# Fitting a minibinder to a DUF2141 protein

A phenylalanine on one of the target's strands lies at the heart of this site, with a leucine nearby, a loop bearing isoleucine and proline to one side, and several lysines around it. The target is a DUF2141 domain-containing protein from Prevotellaceae, and the helical binder has 82 residues.

Target sequence: MKKIMLSATLLMLFSCATFAQNLEITISGIRNSKGKILLMIESDNLKTPNKYMSEITGKSCNFVLNNIQEGTYKISAFHDENGNYEIDKDEKGIPTEGFILKTIKINKTDLVSKKDTKIDTKLFYPKTAE

Starting binder: MSEVERIFRTAKDEDDVQERLFNLLIRLIRHASDDETIETIRAVAREAKRNGLQDTFRRLIALFSGLSPRVRREVRRILAEQ

Modelled complex:
């Protein structure tokens, strides 16, 4: 009886943990469907700010930044209701559109967990001027 | 306890802090003197530092263009001291 010996190929699985970890941002509390949601993400590990735009199809929208690294991420979003790509202000220089600011820190331990980072945040709409 | 201290102690989360600080800034722009505004912003900057929110406050203030030139200069000095 022939002994079938499969050569033990030493499979050196370098678990290169490809930490394709994503940052997922959900903006909720969208008050109306006019215009778009604009989002900007800044970090020292980004050469230029990442800018995103979402059509409004409901009361929330999602943005995903792929392949994040450790660092501090500064997130700004606003509801650009008139499509001018700027947060509108009243005659006293007070913002009038919905917006939110977040700052998050992603540590090395967060990256090795293989869990996406998820941020849920709600737009704040300034009250109308009297 | 001051209104500023109360904001940071009673807010539900960072989004709530941001909303309350925004409303405070509105009131300062509409009704307060430059001296009152500077004193209040100095108190906010101190509490924001204690709560790890200095950058959020800096960015929140930057959204407003209604602060006087004098107040704006003092805000820059206050934030640079952190």
């Amino acid at each position: 009886m022939k002994k079938i010996m499969l050569s033990a190929t030493l499979l050196m699985l370098f678990s290169c943990a490809t930490f394709a970890q994503n940052l997922e941002i959900t903006i909720s509390g969208i008050r109306n469907s006019k215009g778009k949601i604009l989002l900007m993400i800044e970090s020292d590990n980004l050469k230029t700010p990442n800018k995103y735009m979402s059509e409004i199809t409901g009361k929330s929208c999602n943005f995903v930044l792929n392949n994040i690294q450790e660092g501090t991420y500064k997130i700004s979003a606003f509801h650009d209701e008139n499509g001018n790509y700027e947060i509108d202000k009243d005659e006293k220089g007070i913002p009038t559109e919905g917006f939110i600011l977040k700052t998050i820190k992603i540590n090395k331990t967060d990256l090795v967990s293989k869990k996406d980072t998820k941020i849920d945040t709600k737009l704040f709409y300034p009250k109308t001027a009297e | 306890m001051s209104e500023v201290e109360r904001i940071f102690r009673t807010a539900k989360d960072e989004d709530d802090v941001q909303e309350r600080l925004f409303n405070l800034l509105i009131r300062l722009i509409r009704h307060a003197s430059d001296d009152e505004t500077i004193e209040t912003i100095r108190a906010v900057a101190r509490e924001a530092k204690r709560n790890g929110l200095q950058d959020t406050f800096r960015r929140l203030i930057a959204l407003f263009s209604g602060l006087s030139p004098r107040v704006r200069r003092e805000v820059r000095r206050i934030l640079a001291e952190q």

All structures and effects here are computed, and none has been confirmed by experiment. Each step modifies the template, the best design so far. Substituted residues belong to the binder, and the partners they contact belong to the target.

## 1. Position 81

Glu81, in helix 5, has no steady target contact. What does Glu81 to Ala do?

Prediction: Binding is essentially unchanged, and the template stays. Alanine also has no steady partner.

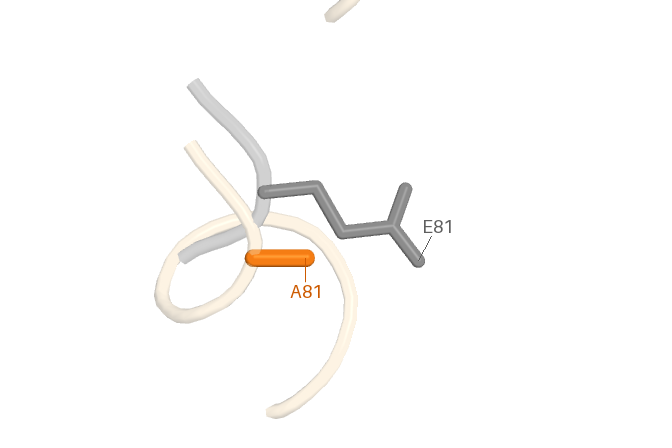
Glu81 to Ala, with the old side chain gray and the new one orange; target residues, blue in close-ups, are too distant to appear. Throughout, dashed lines are the polar contacts of just the one model drawn; the text counts only contacts that most of the models share.

## 2. Position 18

Gln18, in helix 2, rests against Leu101 and hydrogen-bonds to its backbone. How does Gln18 to Val fare?

Prediction: Binding strengthens, and this becomes the template. Valine gives up the hydrogen bond but meets Phe99, whose ring probably suits a compact hydrophobic neighbor. The binder's Glu14 and Thr56 also gain hydrogen bonds to the target's Thr103, while its Asp55 loses one.

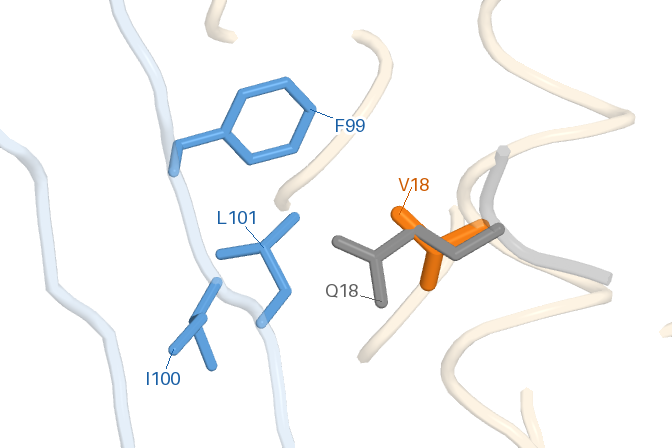
Gln18 to Val beside the target's Phe99, Ile100 and Leu101.

## 3. Positions 14, 59, 63 and 64

Glu14 contacts Lys102 and Thr103, Arg59 hydrogen-bonds to Ile75, Lys102 and Thr103, Leu63 touches Lys89 and Phe99, and Phe64 covers Ile94 and Pro95. What follows from Glu14 to Tyr, Arg59 to Tyr, Leu63 to Tyr and Phe64 to Glu?

Prediction: Binding weakens sharply, so all four are dropped. No reliable arrangement emerges. Crowding by tyrosines or a charge beside the hydrophobic loop could be responsible.

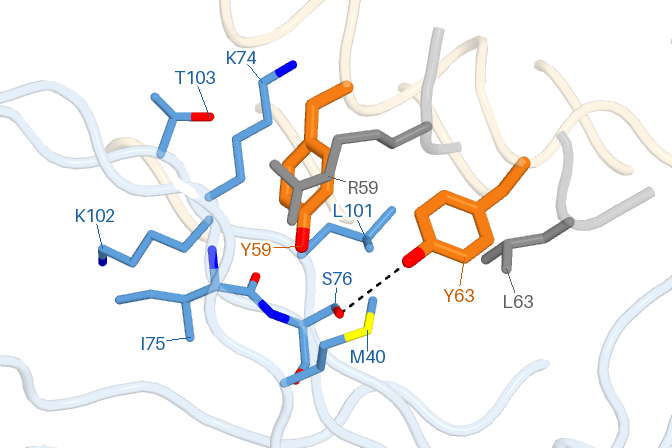
Arg59 to Tyr and Leu63 to Tyr near the target's Lys74, Leu101 and Thr103.

## 4. Positions 18, 22, 55 and 60

Val18 touches Phe99, while Phe22 spans Ile94, Pro95, Phe99, Phe124 and Pro126. Asp55 forms a salt bridge with Lys74, and Leu60 lies against Phe99 and Leu101. What about Val18 to Arg, Phe22 to Leu, Asp55 to His and Leu60 to Gly?

Prediction: The set weakens binding and is discarded. Arg18 hydrogen-bonds to Leu101's backbone but sits near the like charge of Lys102. Leu22 retains only Phe99 and Phe124, His55 grazes Thr103, and Gly60 scarcely reaches Leu101. Lost packing and repulsion may both contribute.

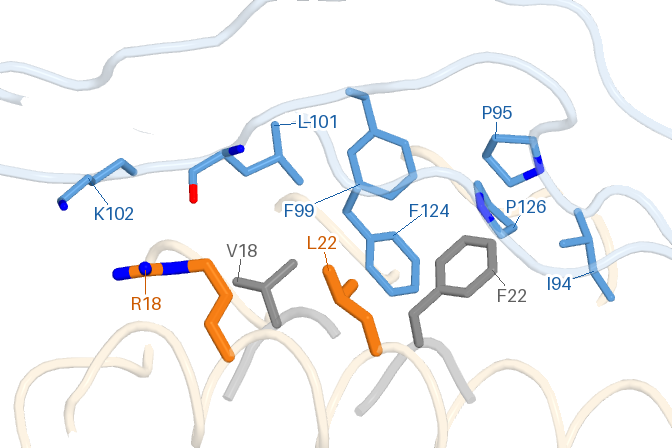
Phe22 to Leu and Val18 to Arg near the target's Phe99, Lys102 and Phe124.

## 5. Position 55

Asp55, in helix 4, pairs with Lys74. What is the effect of Asp55 to Asn?

Prediction: Binding holds steady, and the template keeps aspartate. Asparagine still leans on Lys74 without the salt bridge, suggesting the charge is dispensable.

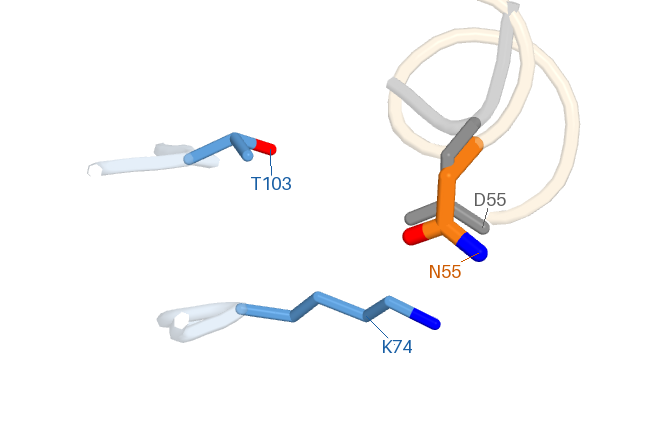
Asp55 to Asn beside the target's Lys74 and Thr103.

## 6. Positions 22 and 60

Phe22 and Leu60 both touch Phe99 and its hydrophobic surroundings. How do Phe22 to Trp and Leu60 to Phe compare?

Prediction: Binding is far weaker, and neither is kept. Trp22 loses Ile94, while Phe60 loses Phe99 and only brushes Leu101. One or both larger side chains probably fit poorly.

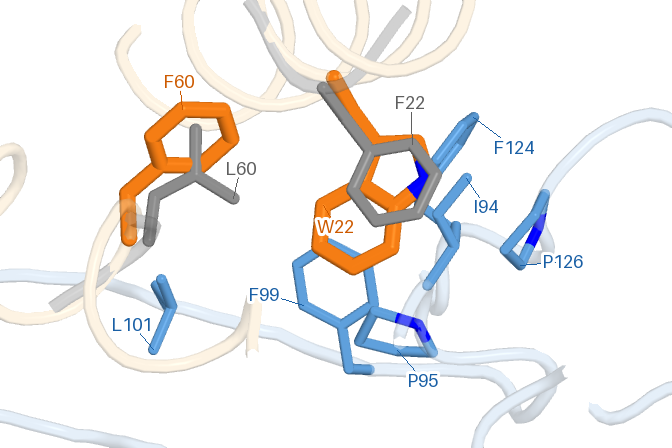
Phe22 to Trp and Leu60 to Phe near the target's Ile94, Phe99 and Leu101.

## 7. Positions 55 and 63

Asp55 pairs with Lys74, while Leu63 contacts Phe99 and hydrogen-bonds through its backbone to Lys89. What do Asp55 to Glu and Leu63 to Ala bring?

Prediction: The pair weakens binding and is set aside. The salt bridge and backbone bond survive, but alanine falls short of Phe99. That gap is the likelier cause, though the substitutions are not separated.

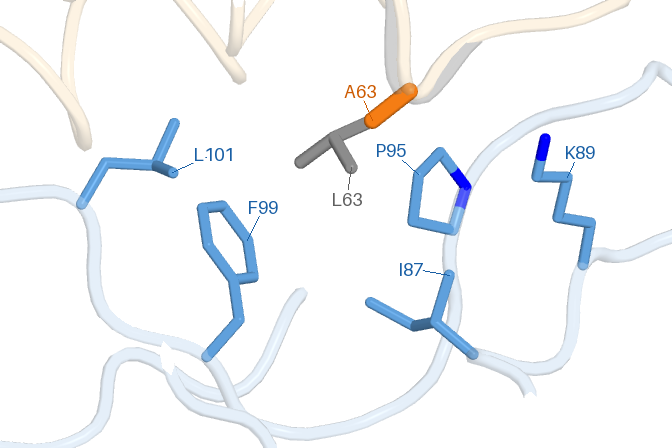
Leu63 to Ala near the target's Lys89, Pro95 and Phe99.

## 8. Position 18

Val18 sits against Phe99. What happens with Val18 to Ala?

Prediction: Binding drops steeply, so valine stays. Alanine has no steady contact, and the binder's Thr56 loses its bond to Thr103. Position 18 appears to need enough hydrophobic bulk to reach the ring.

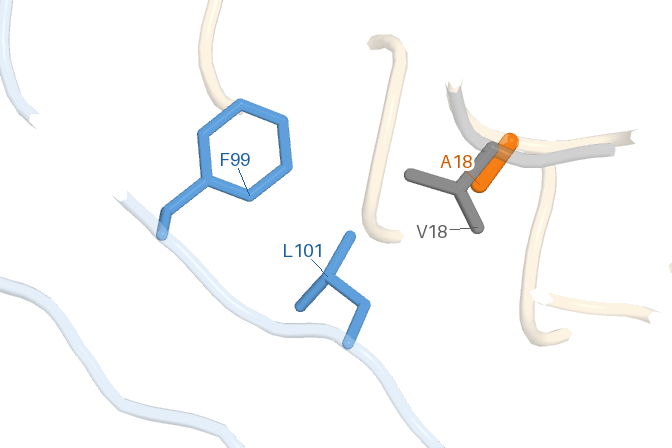
Val18 to Ala beside the target's Phe99 and Leu101.

## 9. Position 58

Arg58, in helix 4, lies near the similarly charged Lys74. What does Arg58 to Asp change?

Prediction: Binding barely shifts, and the template stands. Aspartate finds no steady partner, and the repulsion it removes was probably minor.

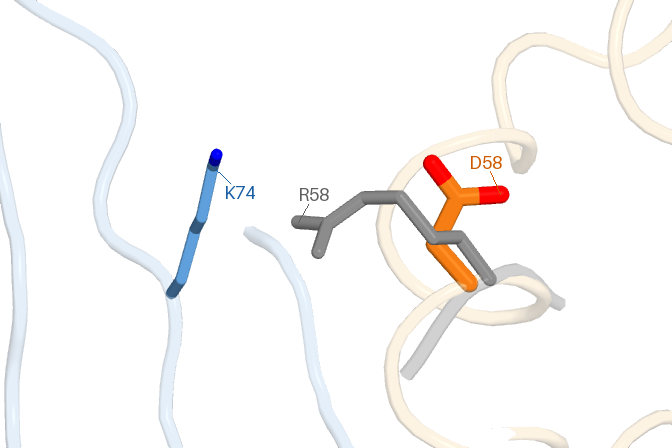
Arg58 to Asp near the target's Lys74.

## 10. Position 63

Leu63 contacts Phe99 and bonds to Lys89. How does Leu63 to Ile perform?

Prediction: Binding is about the same, so leucine remains. Isoleucine loses the backbone bond but keeps Phe99 and adds Pro95, suggesting that similar hydrophobic bulk suffices.

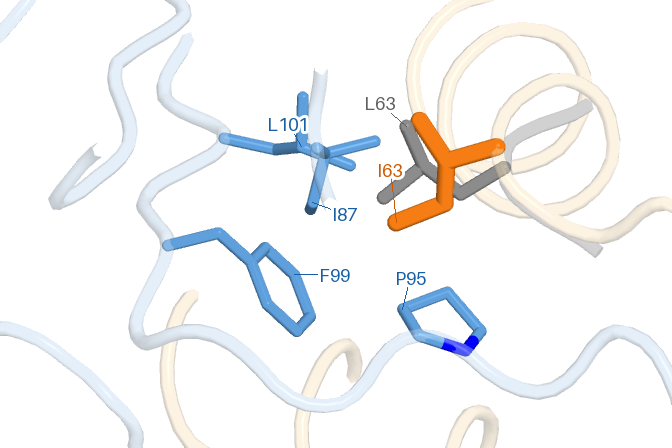
Leu63 to Ile near the target's Pro95, Phe99 and Leu101.

## 11. Positions 15, 59, 64 and 66

Asp15 pairs with Lys102 and hydrogen-bonds to Thr121, and Arg59 bonds to Ile75, Lys102 and Thr103. In the binder's loop, Phe64 covers Ile94 and Pro95, and Gly66 skims Lys92 and Gly93. What comes of Asp15 to Gln, Arg59 to Phe, Phe64 to Trp and Gly66 to Gln?

Prediction: Binding weakens greatly, and the set is dropped. With no dependable structure, crowding is only a guess.

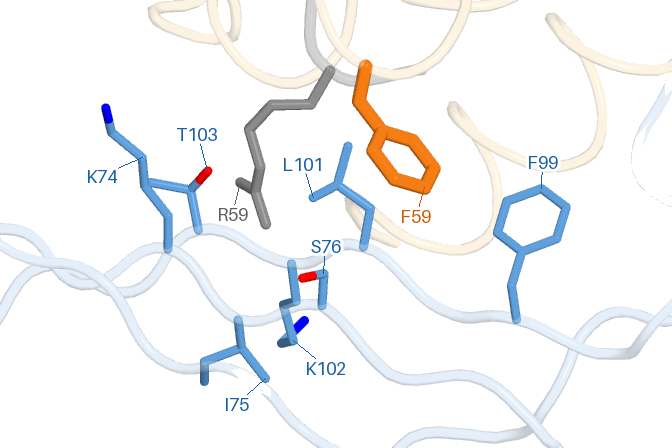
Arg59 to Phe near the target's Lys74, Leu101 and Thr103.

## 12. Positions 18 and 66

Val18 meets Phe99, and Gly66 lightly touches Lys92 and Gly93. What results from Val18 to Ala with Gly66 to Ala?

Prediction: Much weaker binding leaves the template in place. The complex cannot be modelled confidently. Ala18 alone is very costly in step 8, so Ala66's share is unknown.

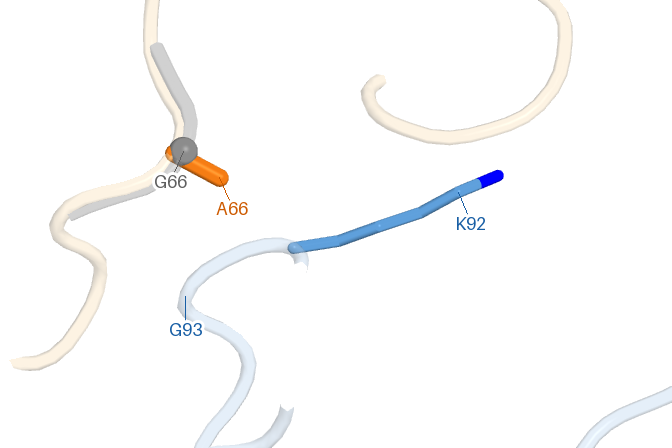
Gly66 to Ala beside the target's Lys92 and Gly93.

## 13. Position 66

Gly66 sits just off Lys92 and Gly93. How does Gly66 to Thr turn out?

Prediction: Binding weakens, and glycine stays. Threonine presses against both residues, but the binder's Phe22 and Ile29 lose Ile94. The added side chain may nudge the target's loop away.

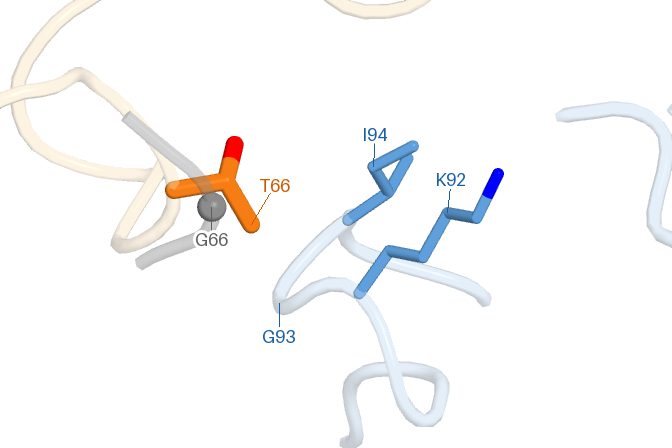
Gly66 to Thr near the target's Lys92, Gly93 and Ile94.

## 14. Position 14

Glu14, in helix 2, touches Lys102 and hydrogen-bonds to Thr103's backbone. What does Glu14 to Asp do?

Prediction: There is no clear change in binding, so the template keeps glutamate. The shorter aspartate loses both contacts, which apparently contribute little.

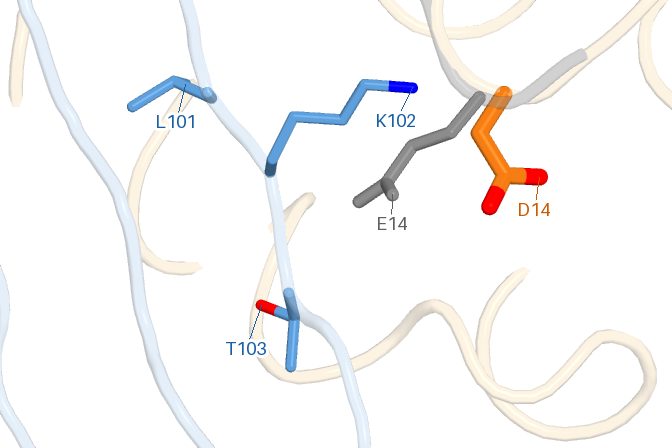
Glu14 to Asp near the target's Lys102 and Thr103.

## 15. Positions 56 and 59

In helix 4, Thr56 hydrogen-bonds to Thr103. Arg59 lies along Lys74 and Leu101, bonding to Ile75, Lys102 and Thr103. What about Thr56 to Leu and Arg59 to Met?

Prediction: Together they strengthen binding and form the new template. Leu56 covers Leu101, Lys102 and Thr103, and Met59 contacts Lys74, Ile75, Ser76 and Leu101. The binder's Val18 and Leu63 also reach Leu101. Burying this leucine plausibly outweighs the lost hydrogen bonds, though neither substitution can be credited alone.

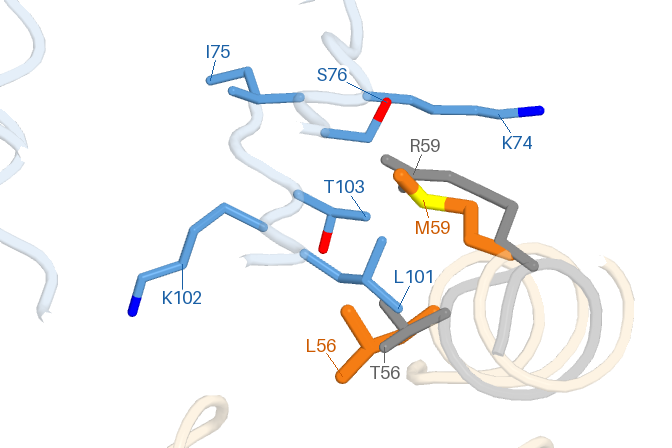
Arg59 to Met and Thr56 to Leu near the target's Lys74, Leu101 and Thr103.

## 16. Positions 2, 14, 15 and 26

Ser2 has no steady partner, Glu14 bonds to Thr103, Asp15 to Lys102 and Thr121, and Ile26 touches Ile94. What follows from Ser2 to Pro, Glu14 to Asp, Asp15 to Gln and Ile26 to Ala?

Prediction: Binding strengthens, and all four are kept. Pro2 and Asp14 lack steady contacts. Gln15 retains Thr121 and trades the salt bridge for a hydrogen bond to Lys122's backbone. Ala26 still touches Ile94, while the binder's Ile29 reaches Lys92 and its Gly66 gains a backbone bond with Gly93. The loop may settle closer, but no single cause is isolated.

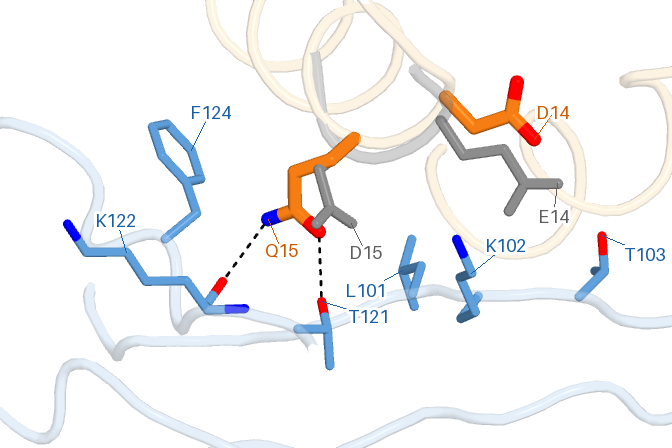
Asp15 to Gln and Glu14 to Asp near the target's Lys102, Thr121 and Lys122.

## What this target wants

The best design combines steps 2, 15 and 16. It has a confidently modelled interface and is predicted to bind far more strongly than the starting binder.

Final binder: MPEVERIFRTAKDDQDVVERLFNLLARLIRHASDDETIETIRAVAREAKRNGLQDLFRMLIALFSGLSPRVRREVRRILAEQ

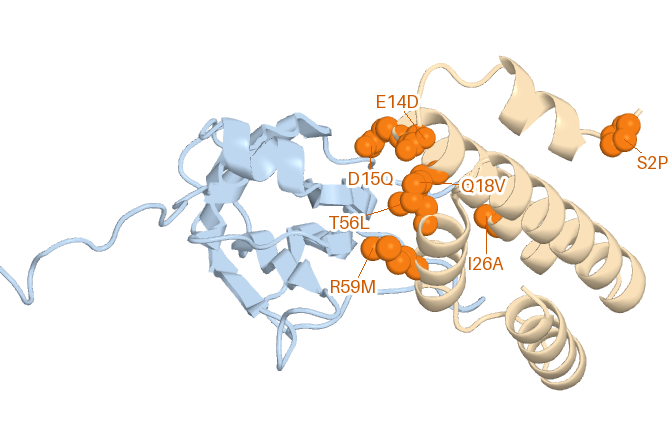
The final complex, with the target pale blue, the binder pale orange and side chains that differ from the start as orange spheres.

The predictions favor close-fitting hydrophobic side chains around the target's Phe99 and Leu101. On the binder, that means valine at 18, phenylalanine at 22, leucine at 60, leucine or isoleucine at 63, and Leu56 paired with Met59.

Against the target's loop, they favor keeping the binder's Phe64 on Ile94 and Pro95, with glycine at 66 so that the backbones can hydrogen-bond. The binder's Gln15 offers polar contacts at the edge, though it is tried only in combination. Individual charge contacts at binder positions 14, 55 and 58 seem to matter little.

The predictions disfavor alanine at 18, threonine at 66, and combinations that thin out the hydrophobic center or load it with larger aromatic side chains.